# A helical minibinder against a Calditrichota hydrogenase maturation protease

The target is a hydrogenase maturation protease from Calditrichota, possibly a single domain of it, and the binder is an 83-residue helical miniprotein.

Target sequence: MDYEQLKQIISSKPLIIGIGNELRGDDGAGIILVQRIQTSGYKNTLIVGGTPENYLQKIITMPSESRLWIDAINWGSSAGGFKIFQKEEINHFAISTHNFSLTVITKFLNEFRPIPDFFLGIQPQNLALGEYLSTPVDHIVNELAGIITKQLEKSGLI

Starting design: SEEERAFRAAQKLVKRLRKALKELLKVKPPALRPKIRIVDNLVQQFIERLEATPKGSAEYRELKKRFVRLADTLEEIVDIFRQ

Structure prediction before any mutation:
């Protein structure tokens, strides 16, 4: 189950990276989840929005044993579903006008700091302009924040 | 050896790609210039690490293999910047 895999990832002292656009409804899910994790006091977090290529130096230098990328991904599940994706899967599901795919970004990062990358996708419902999460996405973001925070405490990371 | 030939080709390719990045800085919009600089600075840091690593070490052999992969990835990145 993805909850157990997520707990194992959190135990590995990840840099937790939020991707998305908080002005486009549920496309803010990754950002909002990271913001909620930040309230726990965990320092290894970064919000890159839609431009991870602007943060390459910081991603390389922050102390971590892995990277956990969090984004809204449409893979055809019900709204508020979540999944841990393989990196080969994520380019097929992300709709972006950005110049840099996460595949290219992670390939580049791994030549400088070869640590595992993990990808947490949240199924969106609504991507229209607005600074709100839909009800099902808000519920899963709150649940995931609680699970991640609890595992960070259990692992002594906060 | 094939590994050494690949490394020498990678050195030449990275040098050519870095020249291309410098030319792109002259013509690309201001929003892209910091991104181009970040990439070039990181490539420079890798080269400096490679040059500072003892050539007989296991670390050096690993860095040479990574440099060949870096050259491929850098070419992809430069192609993105050109679009």
């Amino acid at each position: 189950m993805d909850y157990e895999q997520l707990k194992q990832i959190i135990s590995s002292k990840p840099l937790i990276i939020g991707i998305g656009n908080e002005l486009r409804g549920d496309d803010g899910a990754g950002i909002i989840l990271v913001q909620r994790i930040q309230t726990s006091g965990y320092k290894n977090t970064l919000i890159v929005g839609g431009t991870p290529e602007n943060y390459l130096q910081k991603i390389i230098t922050m102390p971590s044993e892995s990277r956990l990328w969090i984004d809204a991904i449409n893979w055809g599940s019900s709204a508020g579903g979540f999944k841990i994706f393989q990196k080969e899967e994520i380019n097929h599901f992300a709709i972006s006008t950005h110049n840099f795919s996460l595949t290219v970004i992670t390939k580049f990062l791994n030549e400088f700091r070869p640590i595992p990358d993990f990808f947490l996708g949240i199924q969106p419902q609504n991507l229209a302009l607005g600074e709100y999460l839909s009800t099902p996405v808000d519920h899963i973001v709150n649940e995931l924040a609680g699970i991640i925070t609890k595992q960070l405490e259990k692992s002594g990371l906060i | 050896s094939e590994e050494e030939r690949a490394f020498r080709a990678a050195q030449k390719l990275v040098k050519r790609l870095r020249k291309a990045l410098k030319e792109l800085l002259k013509v690309k919009p201001p929003a892209l210039r910091p991104k181009i600089r970040i990439v070039d600075n990181l490539v420079q840091q890798f080269i400096e690490r490679l040059e500072a690593t003892p050539k007989g070490s296991a670390e050096y052999r690993e860095l040479k293999k990574r440099f060949v992969r870096l050259a491929d990835t850098l070419e992809e990145i430069v192609d993105i910047f050109r679009q």

The binder meets the target with its second and third helices. Helix 2 lies along the target's Glu53, Asn54, Leu56, Gln57 and Ile60, while helix 3 runs past Asn99, Phe100, Val104, Lys107 and Glu111. Both reach the target's Phe108 and Phe112, and salt bridges flank this largely hydrophobic patch.

All structures and binding effects described here come from model predictions, and none is an experimental result. Each mutant is built from and compared with the current lead, initially the starting design.

## Around the target's phenylalanines

Valine in place of the binder's Phe46 scores far below the starting design. In helix 2, Phe46 rests against the target's Phe112, and with valine the complex can no longer be modelled reliably. The short side chain probably cannot reach across to replace the contact between the two rings.

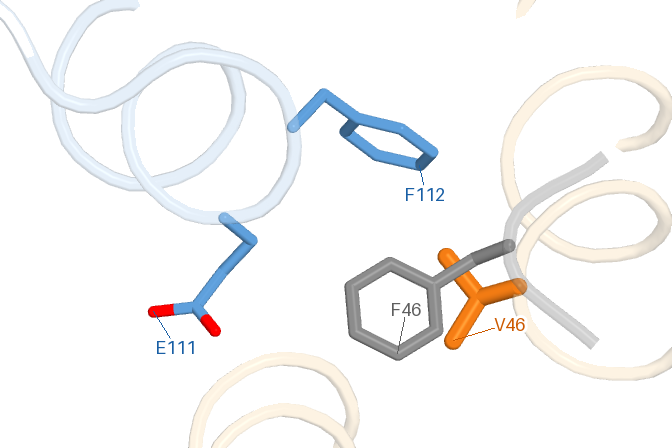
Valine in place of Phe46 near the target's Glu111 and Phe112, with the old side chain gray, the new one orange and target residues blue. The close-ups each come from a single predicted structure, whose polar contacts are dashed; the description keeps to bonds found in a majority of the models.

Isoleucine in place of the binder's Thr73 is predicted to be beneficial, and this mutant becomes the current lead. The helix 3 threonine lies against the target's Lys107 and Phe108. Isoleucine keeps both and adds Glu111, although the binder's Val43 loses touch with Phe108. Trading a hydroxyl for more hydrocarbon plausibly suits a site lined by an aromatic ring and the aliphatic stems of charged residues.

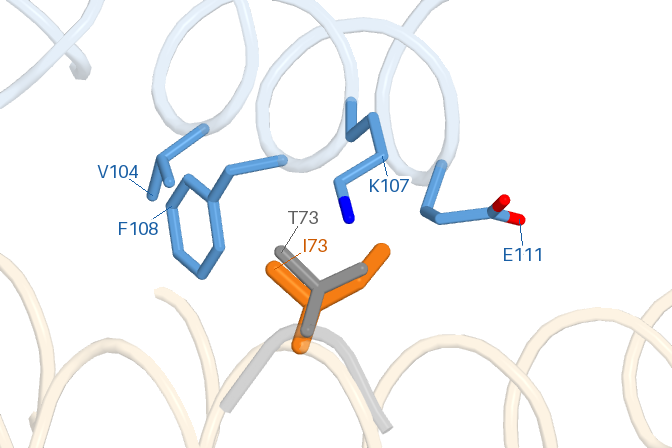
Isoleucine in place of Thr73, with the target's Val104, Lys107, Phe108 and Glu111.

A mutant with valine in place of Ile77 underperforms the current lead in silico. One turn further along helix 3, Ile77 nestles among the target's Phe100, Val104 and Phe108, which valine only grazes. The binder's Arg66 picks up a hydrogen bond to the backbone of the target's Glu111, but this apparently does not make up for the looser packing.

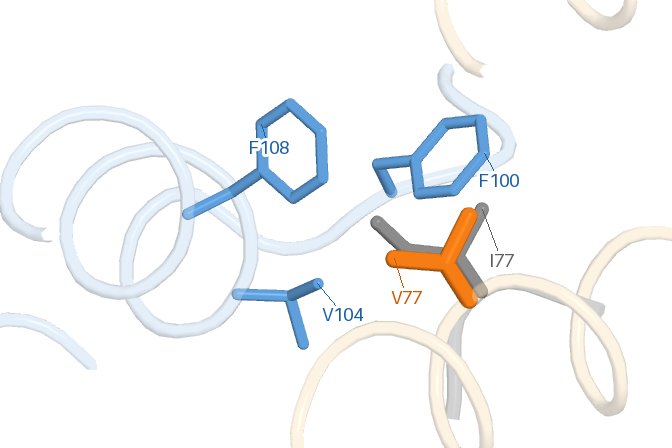
Valine in place of Ile77, with the target's Phe100, Val104 and Phe108.

## Along helices 2 and 3

Arginine in place of the binder's Ile38 is expected to reduce affinity sharply. Ile38, in helix 2, covers the target's Asn54 and Leu56, and the arginine mutant finds no dependable binding arrangement. A long, charged group is probably hard to accommodate against the leucine.

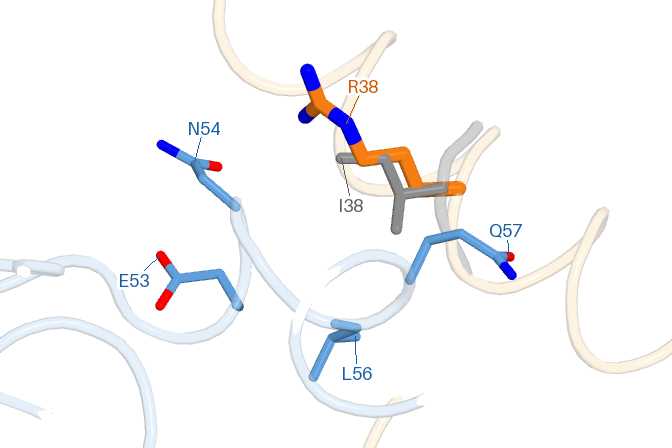
Arginine in place of Ile38, with the target's Glu53, Asn54, Leu56 and Gln57.

Valine in place of Ile77 returns alongside glutamate in place of the binder's Gln83, and the pair scores below the current lead. Valine again only skims the target's Phe100, Val104 and Phe108. At the binder's C-terminus, Gln83 brushes the target's Asn99, whereas glutamate has no lasting partner. Since valine also falls short alone, it could account for the result, and the glutamate offers no rescue.

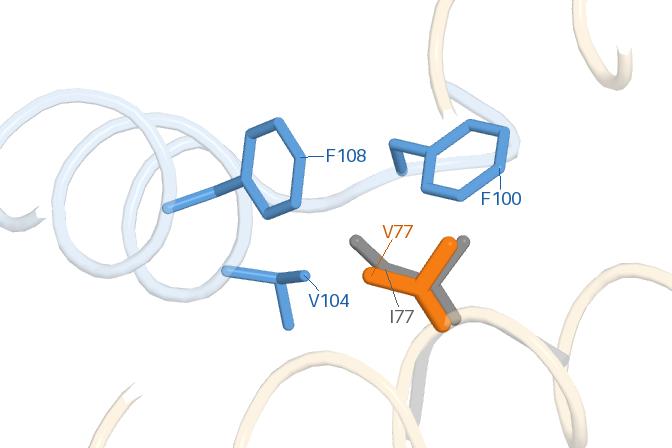
Valine in place of Ile77 in the double mutant, with the target's Phe100, Val104 and Phe108.

With histidine in place of the binder's Gln45, the prediction is strongly deleterious. This helix 2 glutamine forms a hydrogen bond with the target's Gln57, and the mutant cannot be placed on the target with confidence. Histidine can form hydrogen bonds too, but its rigid ring may lack the reach and orientation of the flexible amide.

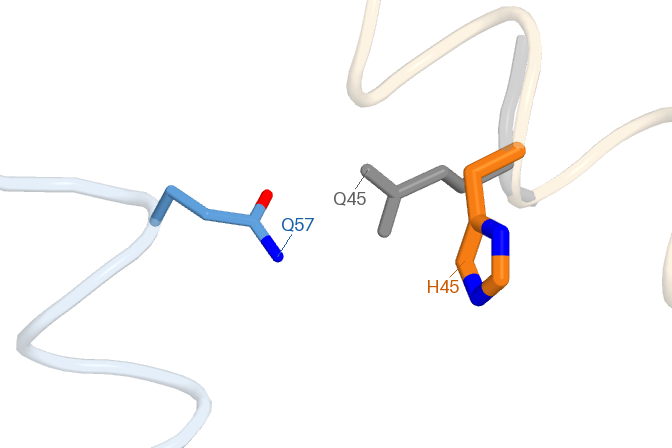
Histidine in place of Gln45, with the target's Gln57.

Arginine in place of the binder's Ile73 falls far below the current lead in silico. Isoleucine's contacts with the target's Lys107, Phe108 and Glu111 give way to an unreliable model of the complex. Although Glu111 might seem a good partner for arginine, crowding Phe108 and bringing a positive charge close to Lys107 probably cost more.

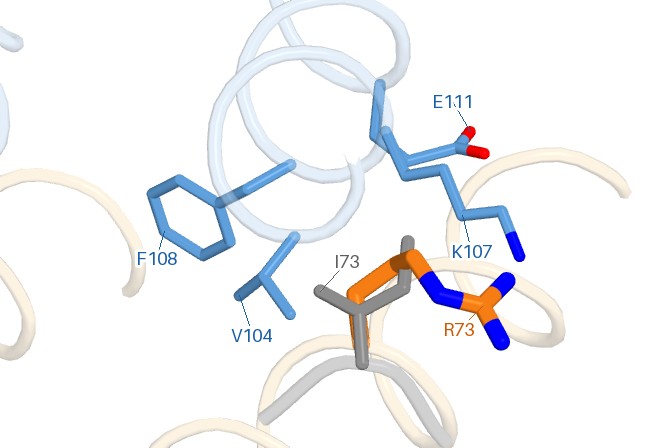
Arginine in place of Ile73, with the target's Val104, Lys107, Phe108 and Glu111.

## Helix 1 and the helix 2 face

Aspartate in place of the binder's Glu4 is predicted to be neutral, so the current lead stays. Neither residue makes sustained contact with the target from this position early in helix 1. The substitution keeps the charge and merely shortens the side chain.

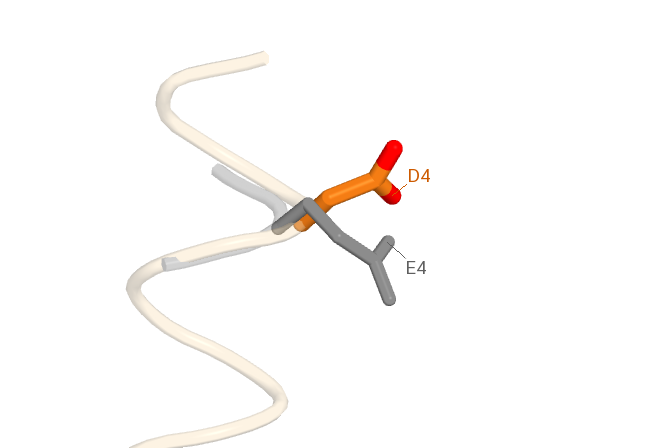
Aspartate in place of Glu4, with no target residue close enough to be drawn.

Combining isoleucine in place of Leu42 with tryptophan in place of Arg49, both in helix 2, gives a mutant that scores far below the current lead. Leu42 sits centrally against the target's Leu56, Gln57, Ile60, Phe108 and Phe112, while Arg49 only just reaches Phe112. No credible complex emerges for the mutant. Moving the leucine's branch point could spoil a close fit, or the bulky indole could interfere, and the two effects cannot be separated here.

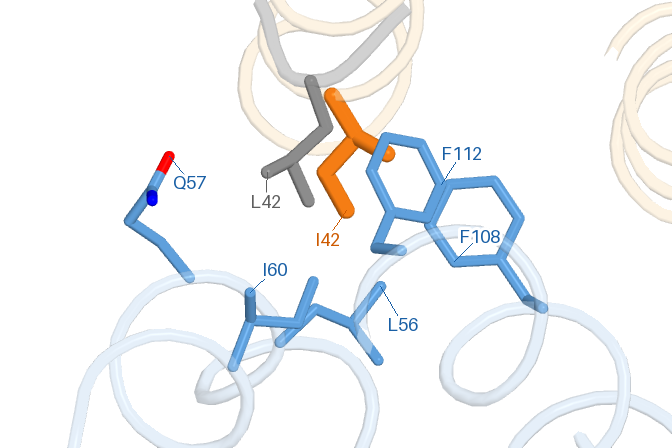
Isoleucine in place of Leu42, laid onto the earlier design's pose, with the target's Leu56, Gln57, Ile60, Phe108 and Phe112.

A large loss of affinity is expected with glutamate in place of the binder's Lys35. From near the start of helix 2, the lysine lies against the target's Glu53 and Asn54, forming a salt bridge with the first and a hydrogen bond with the second. The mutant's position on the target is uncertain, probably because reversing the charge turns attraction to Glu53 into repulsion.

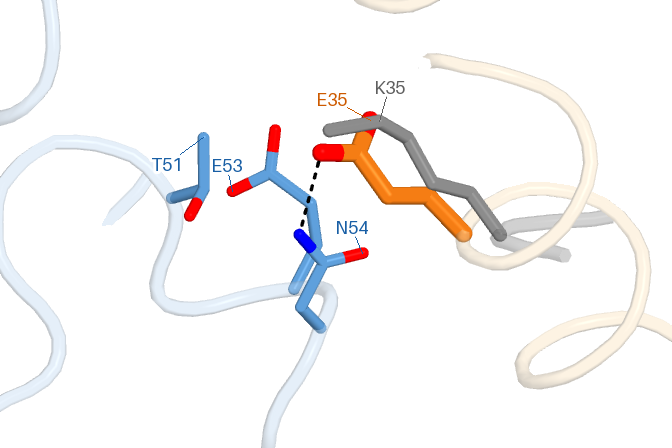
Glutamate in place of Lys35, with the target's Thr51, Glu53 and Asn54.

## Position 73 and the surrounding scaffold

Leucine in place of the binder's Ile73 is predicted to be deleterious. It keeps the contact with the target's Lys107 but gives up Phe108 and Glu111. Elsewhere, the binder's Val39 loses the target's Phe108, Ile80 loses Val104, and Glu76 loses its salt bridge to Lys107. Because leucine and isoleucine are isomers, shape is the likely explanation: isoleucine branches right beside the backbone.

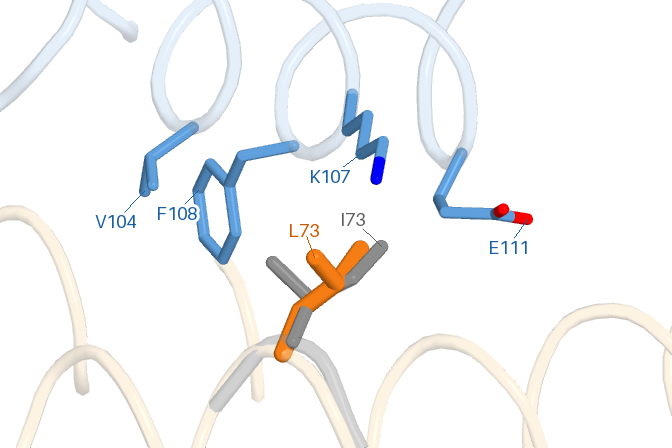
Leucine in place of Ile73, with the target's Val104, Lys107, Phe108 and Glu111.

Together, methionine in place of Leu21 and lysine in place of Pro34 outperform the current lead in silico, and both are carried forward. Neither binder position, in helix 1 and helix 2 respectively, engages the target steadily before or after, and the binder's Ile80 loses contact with the target's Val104. The contacts therefore do not explain the gain. Removing a proline might steady helix 2, but neither substitution is tested alone.

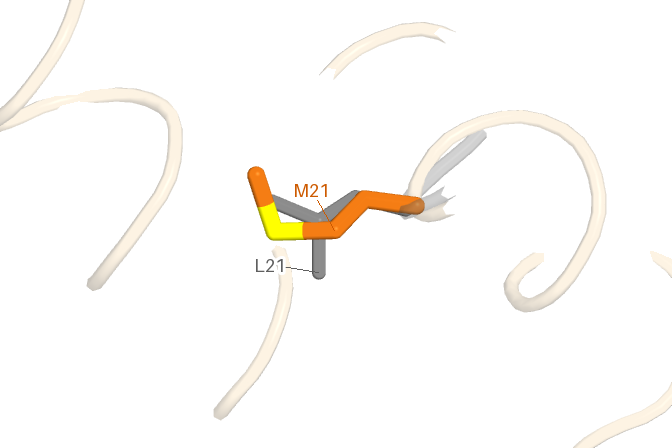
Methionine in place of Leu21, with no target residue close enough to be drawn.

Isoleucine in place of the binder's Leu50 scores about level with the current lead and is not kept. This helix 2 position makes no persistent target contact with either side chain, which may be why exchanging isomers matters so little here.

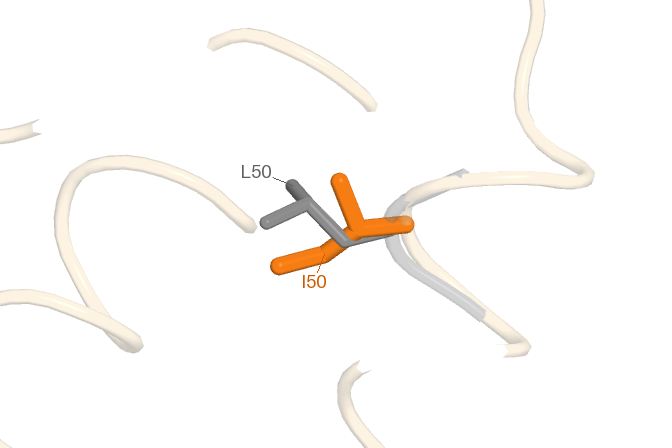
Isoleucine in place of Leu50, with no target residue close enough to be drawn.

Lysine in place of the binder's Leu13 is expected to enhance affinity greatly, making this mutant the current lead. Neither side chain holds a contact with the target from helix 1, so the interface offers no direct explanation. Lysine might suit the binder's own surface better or improve long-range electrostatics, but both ideas are conjecture.

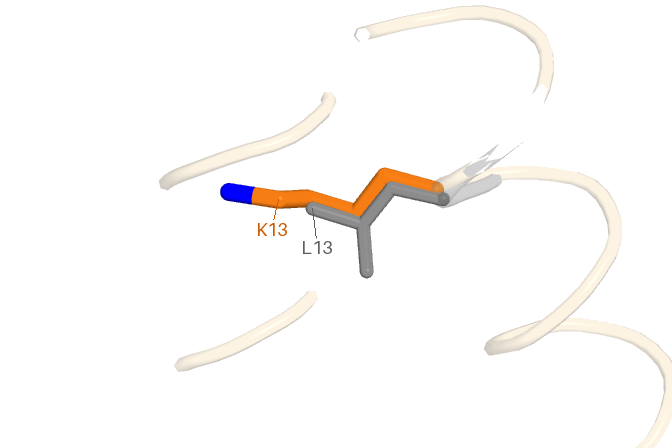
Lysine in place of Leu13, with no target residue close enough to be drawn.

## The Phe108 patch and its polar rim

With methionine in place of Ile73, the binder underperforms the current lead in silico. Like leucine, methionine retains the target's Lys107 but not Phe108 or Glu111. The binder's Glu76 again loses its salt bridge to Lys107, while Arg66 and Ile77 part from the target's Glu111 and Val104, respectively. Hydrophobicity alone seems insufficient without isoleucine's compact branching.

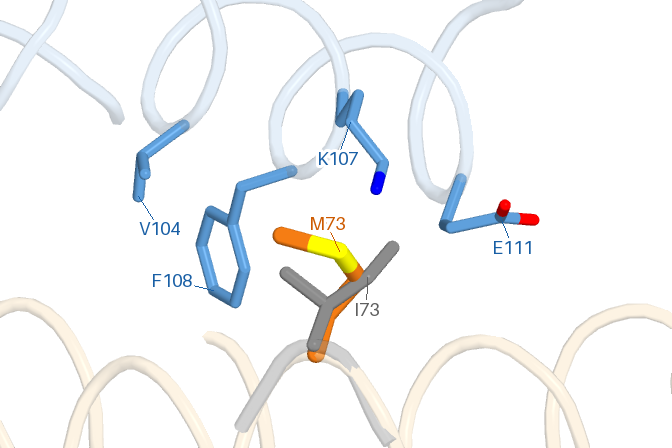
Methionine in place of Ile73, with the target's Val104, Lys107, Phe108 and Glu111.

Glycine in place of Val39, paired with serine in place of Gln45, is expected to reduce affinity. Both substitutions shrink helix 2 residues. Val39 rests on the target's Phe108, which glycine hardly reaches, and serine exchanges the hydrogen bond to the target's Gln57 for a faint contact with Phe112. Either loss could be responsible, as could glycine's tendency to loosen a helix.

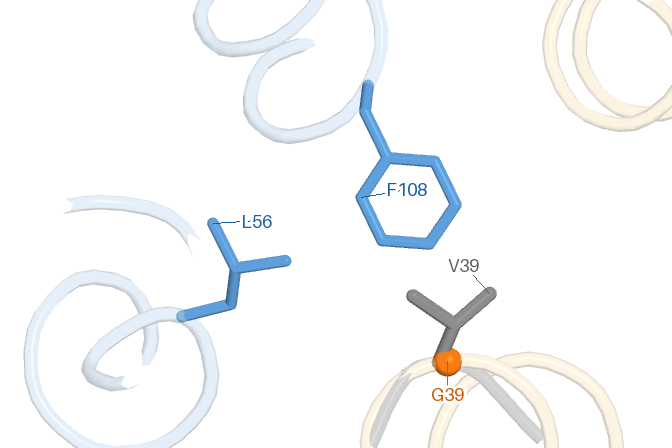
Glycine in place of Val39, with the target's Leu56 and Phe108.

Lysine in place of the binder's Ile77 is predicted to be highly deleterious. It forms a salt bridge with the target's Glu53 and still meets Val104, but abandons Phe100 and Phe108. The binder's Arg66, Ile80 and Phe81 also lose their packing with the target's Glu111, Asn99 and Phe100, respectively. Taken with the valine result, this suggests that the site needs filling with hydrocarbon and that a new ion pair is a poor replacement.

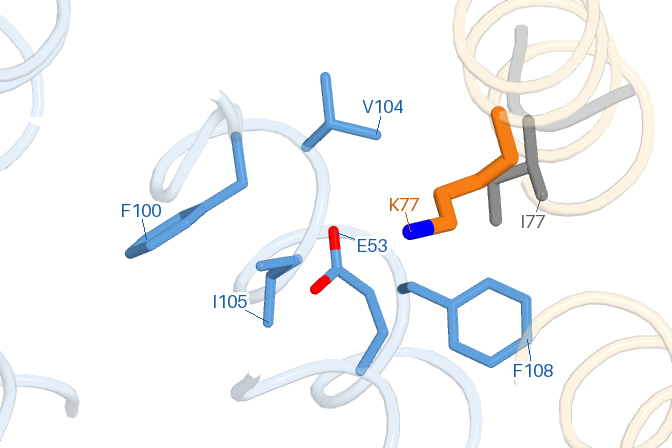
Lysine in place of Ile77, with the target's Glu53, Phe100, Val104, Ile105 and Phe108.

The mutant with tryptophan in place of Arg69 scores below the current lead. This helix 3 arginine both lies against the target's Glu111 and forms a salt bridge with it, and tryptophan preserves only the packing. The binder's Leu70 gains contact with Glu111, while Ile73 shifts from Glu111 to the target's Val104. These rearrangements apparently do not offset the lost charge pairing.

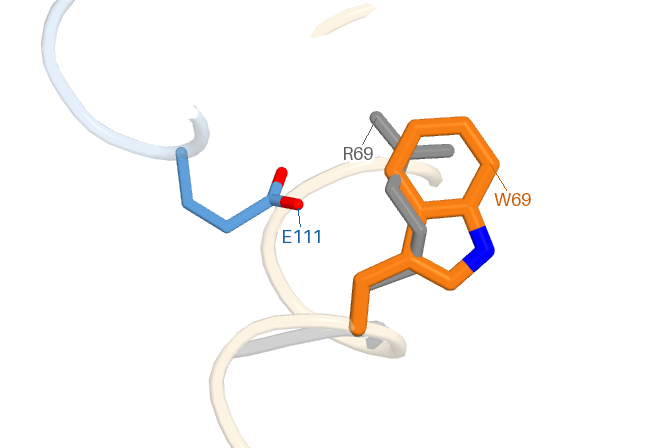
Tryptophan in place of Arg69, with the target's Glu111.

## The resulting complex

The best design carries lysine in place of Leu13, methionine in place of Leu21, lysine in place of Pro34 and isoleucine in place of Thr73. It scores far above the starting design, and its interface is predicted with confidence.

Final design: SEEERAFRAAQKKVKRLRKAMKELLKVKPPALRKKIRIVDNLVQQFIERLEATPKGSAEYRELKKRFVRLADILEEIVDIFRQ

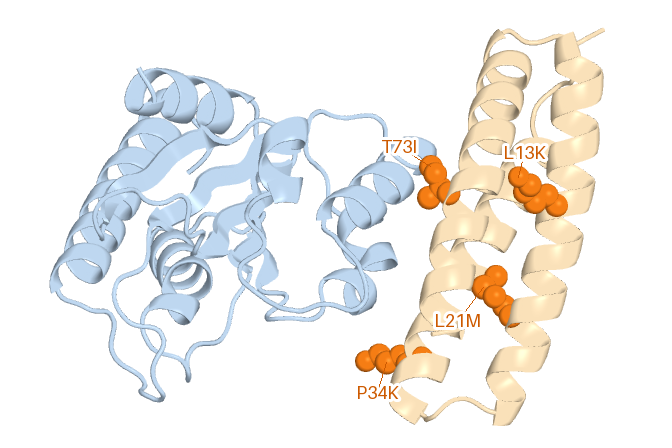
The whole final complex, with the target pale blue, the binder pale orange and side chains that differ from the start as orange spheres.

## What this target wants from a binder

The predictions favor closely fitted hydrophobic side chains over the target's Leu56, Phe100, Val104, Phe108 and Phe112. On the binder, that means isoleucine at 73 and 77, a large aromatic residue at 46 and a nonpolar residue such as isoleucine at 38. Leu42 and Val39 also appear worth keeping, though each is changed only as part of a pair. The binder's Leu70, Ile80 and Phe81 complete the modelled packing but are untested.

Around that patch, the predictions favor complementary polar groups: the binder's Lys35 opposite the target's Glu53, Gln45 opposite Gln57, and Arg69 opposite Glu111. The binder's Glu76, also untested, pairs with the target's Lys107. Away from the interface, they favor Lys13 and the combination of Met21 and Lys34, for reasons the contacts leave open.

The changes to avoid, by these predictions, are positive charges at binder positions 38, 73 and 77, valine at 46 or 77, leucine or methionine at 73, and substitutions that remove the polar pairings at 35, 45 and 69.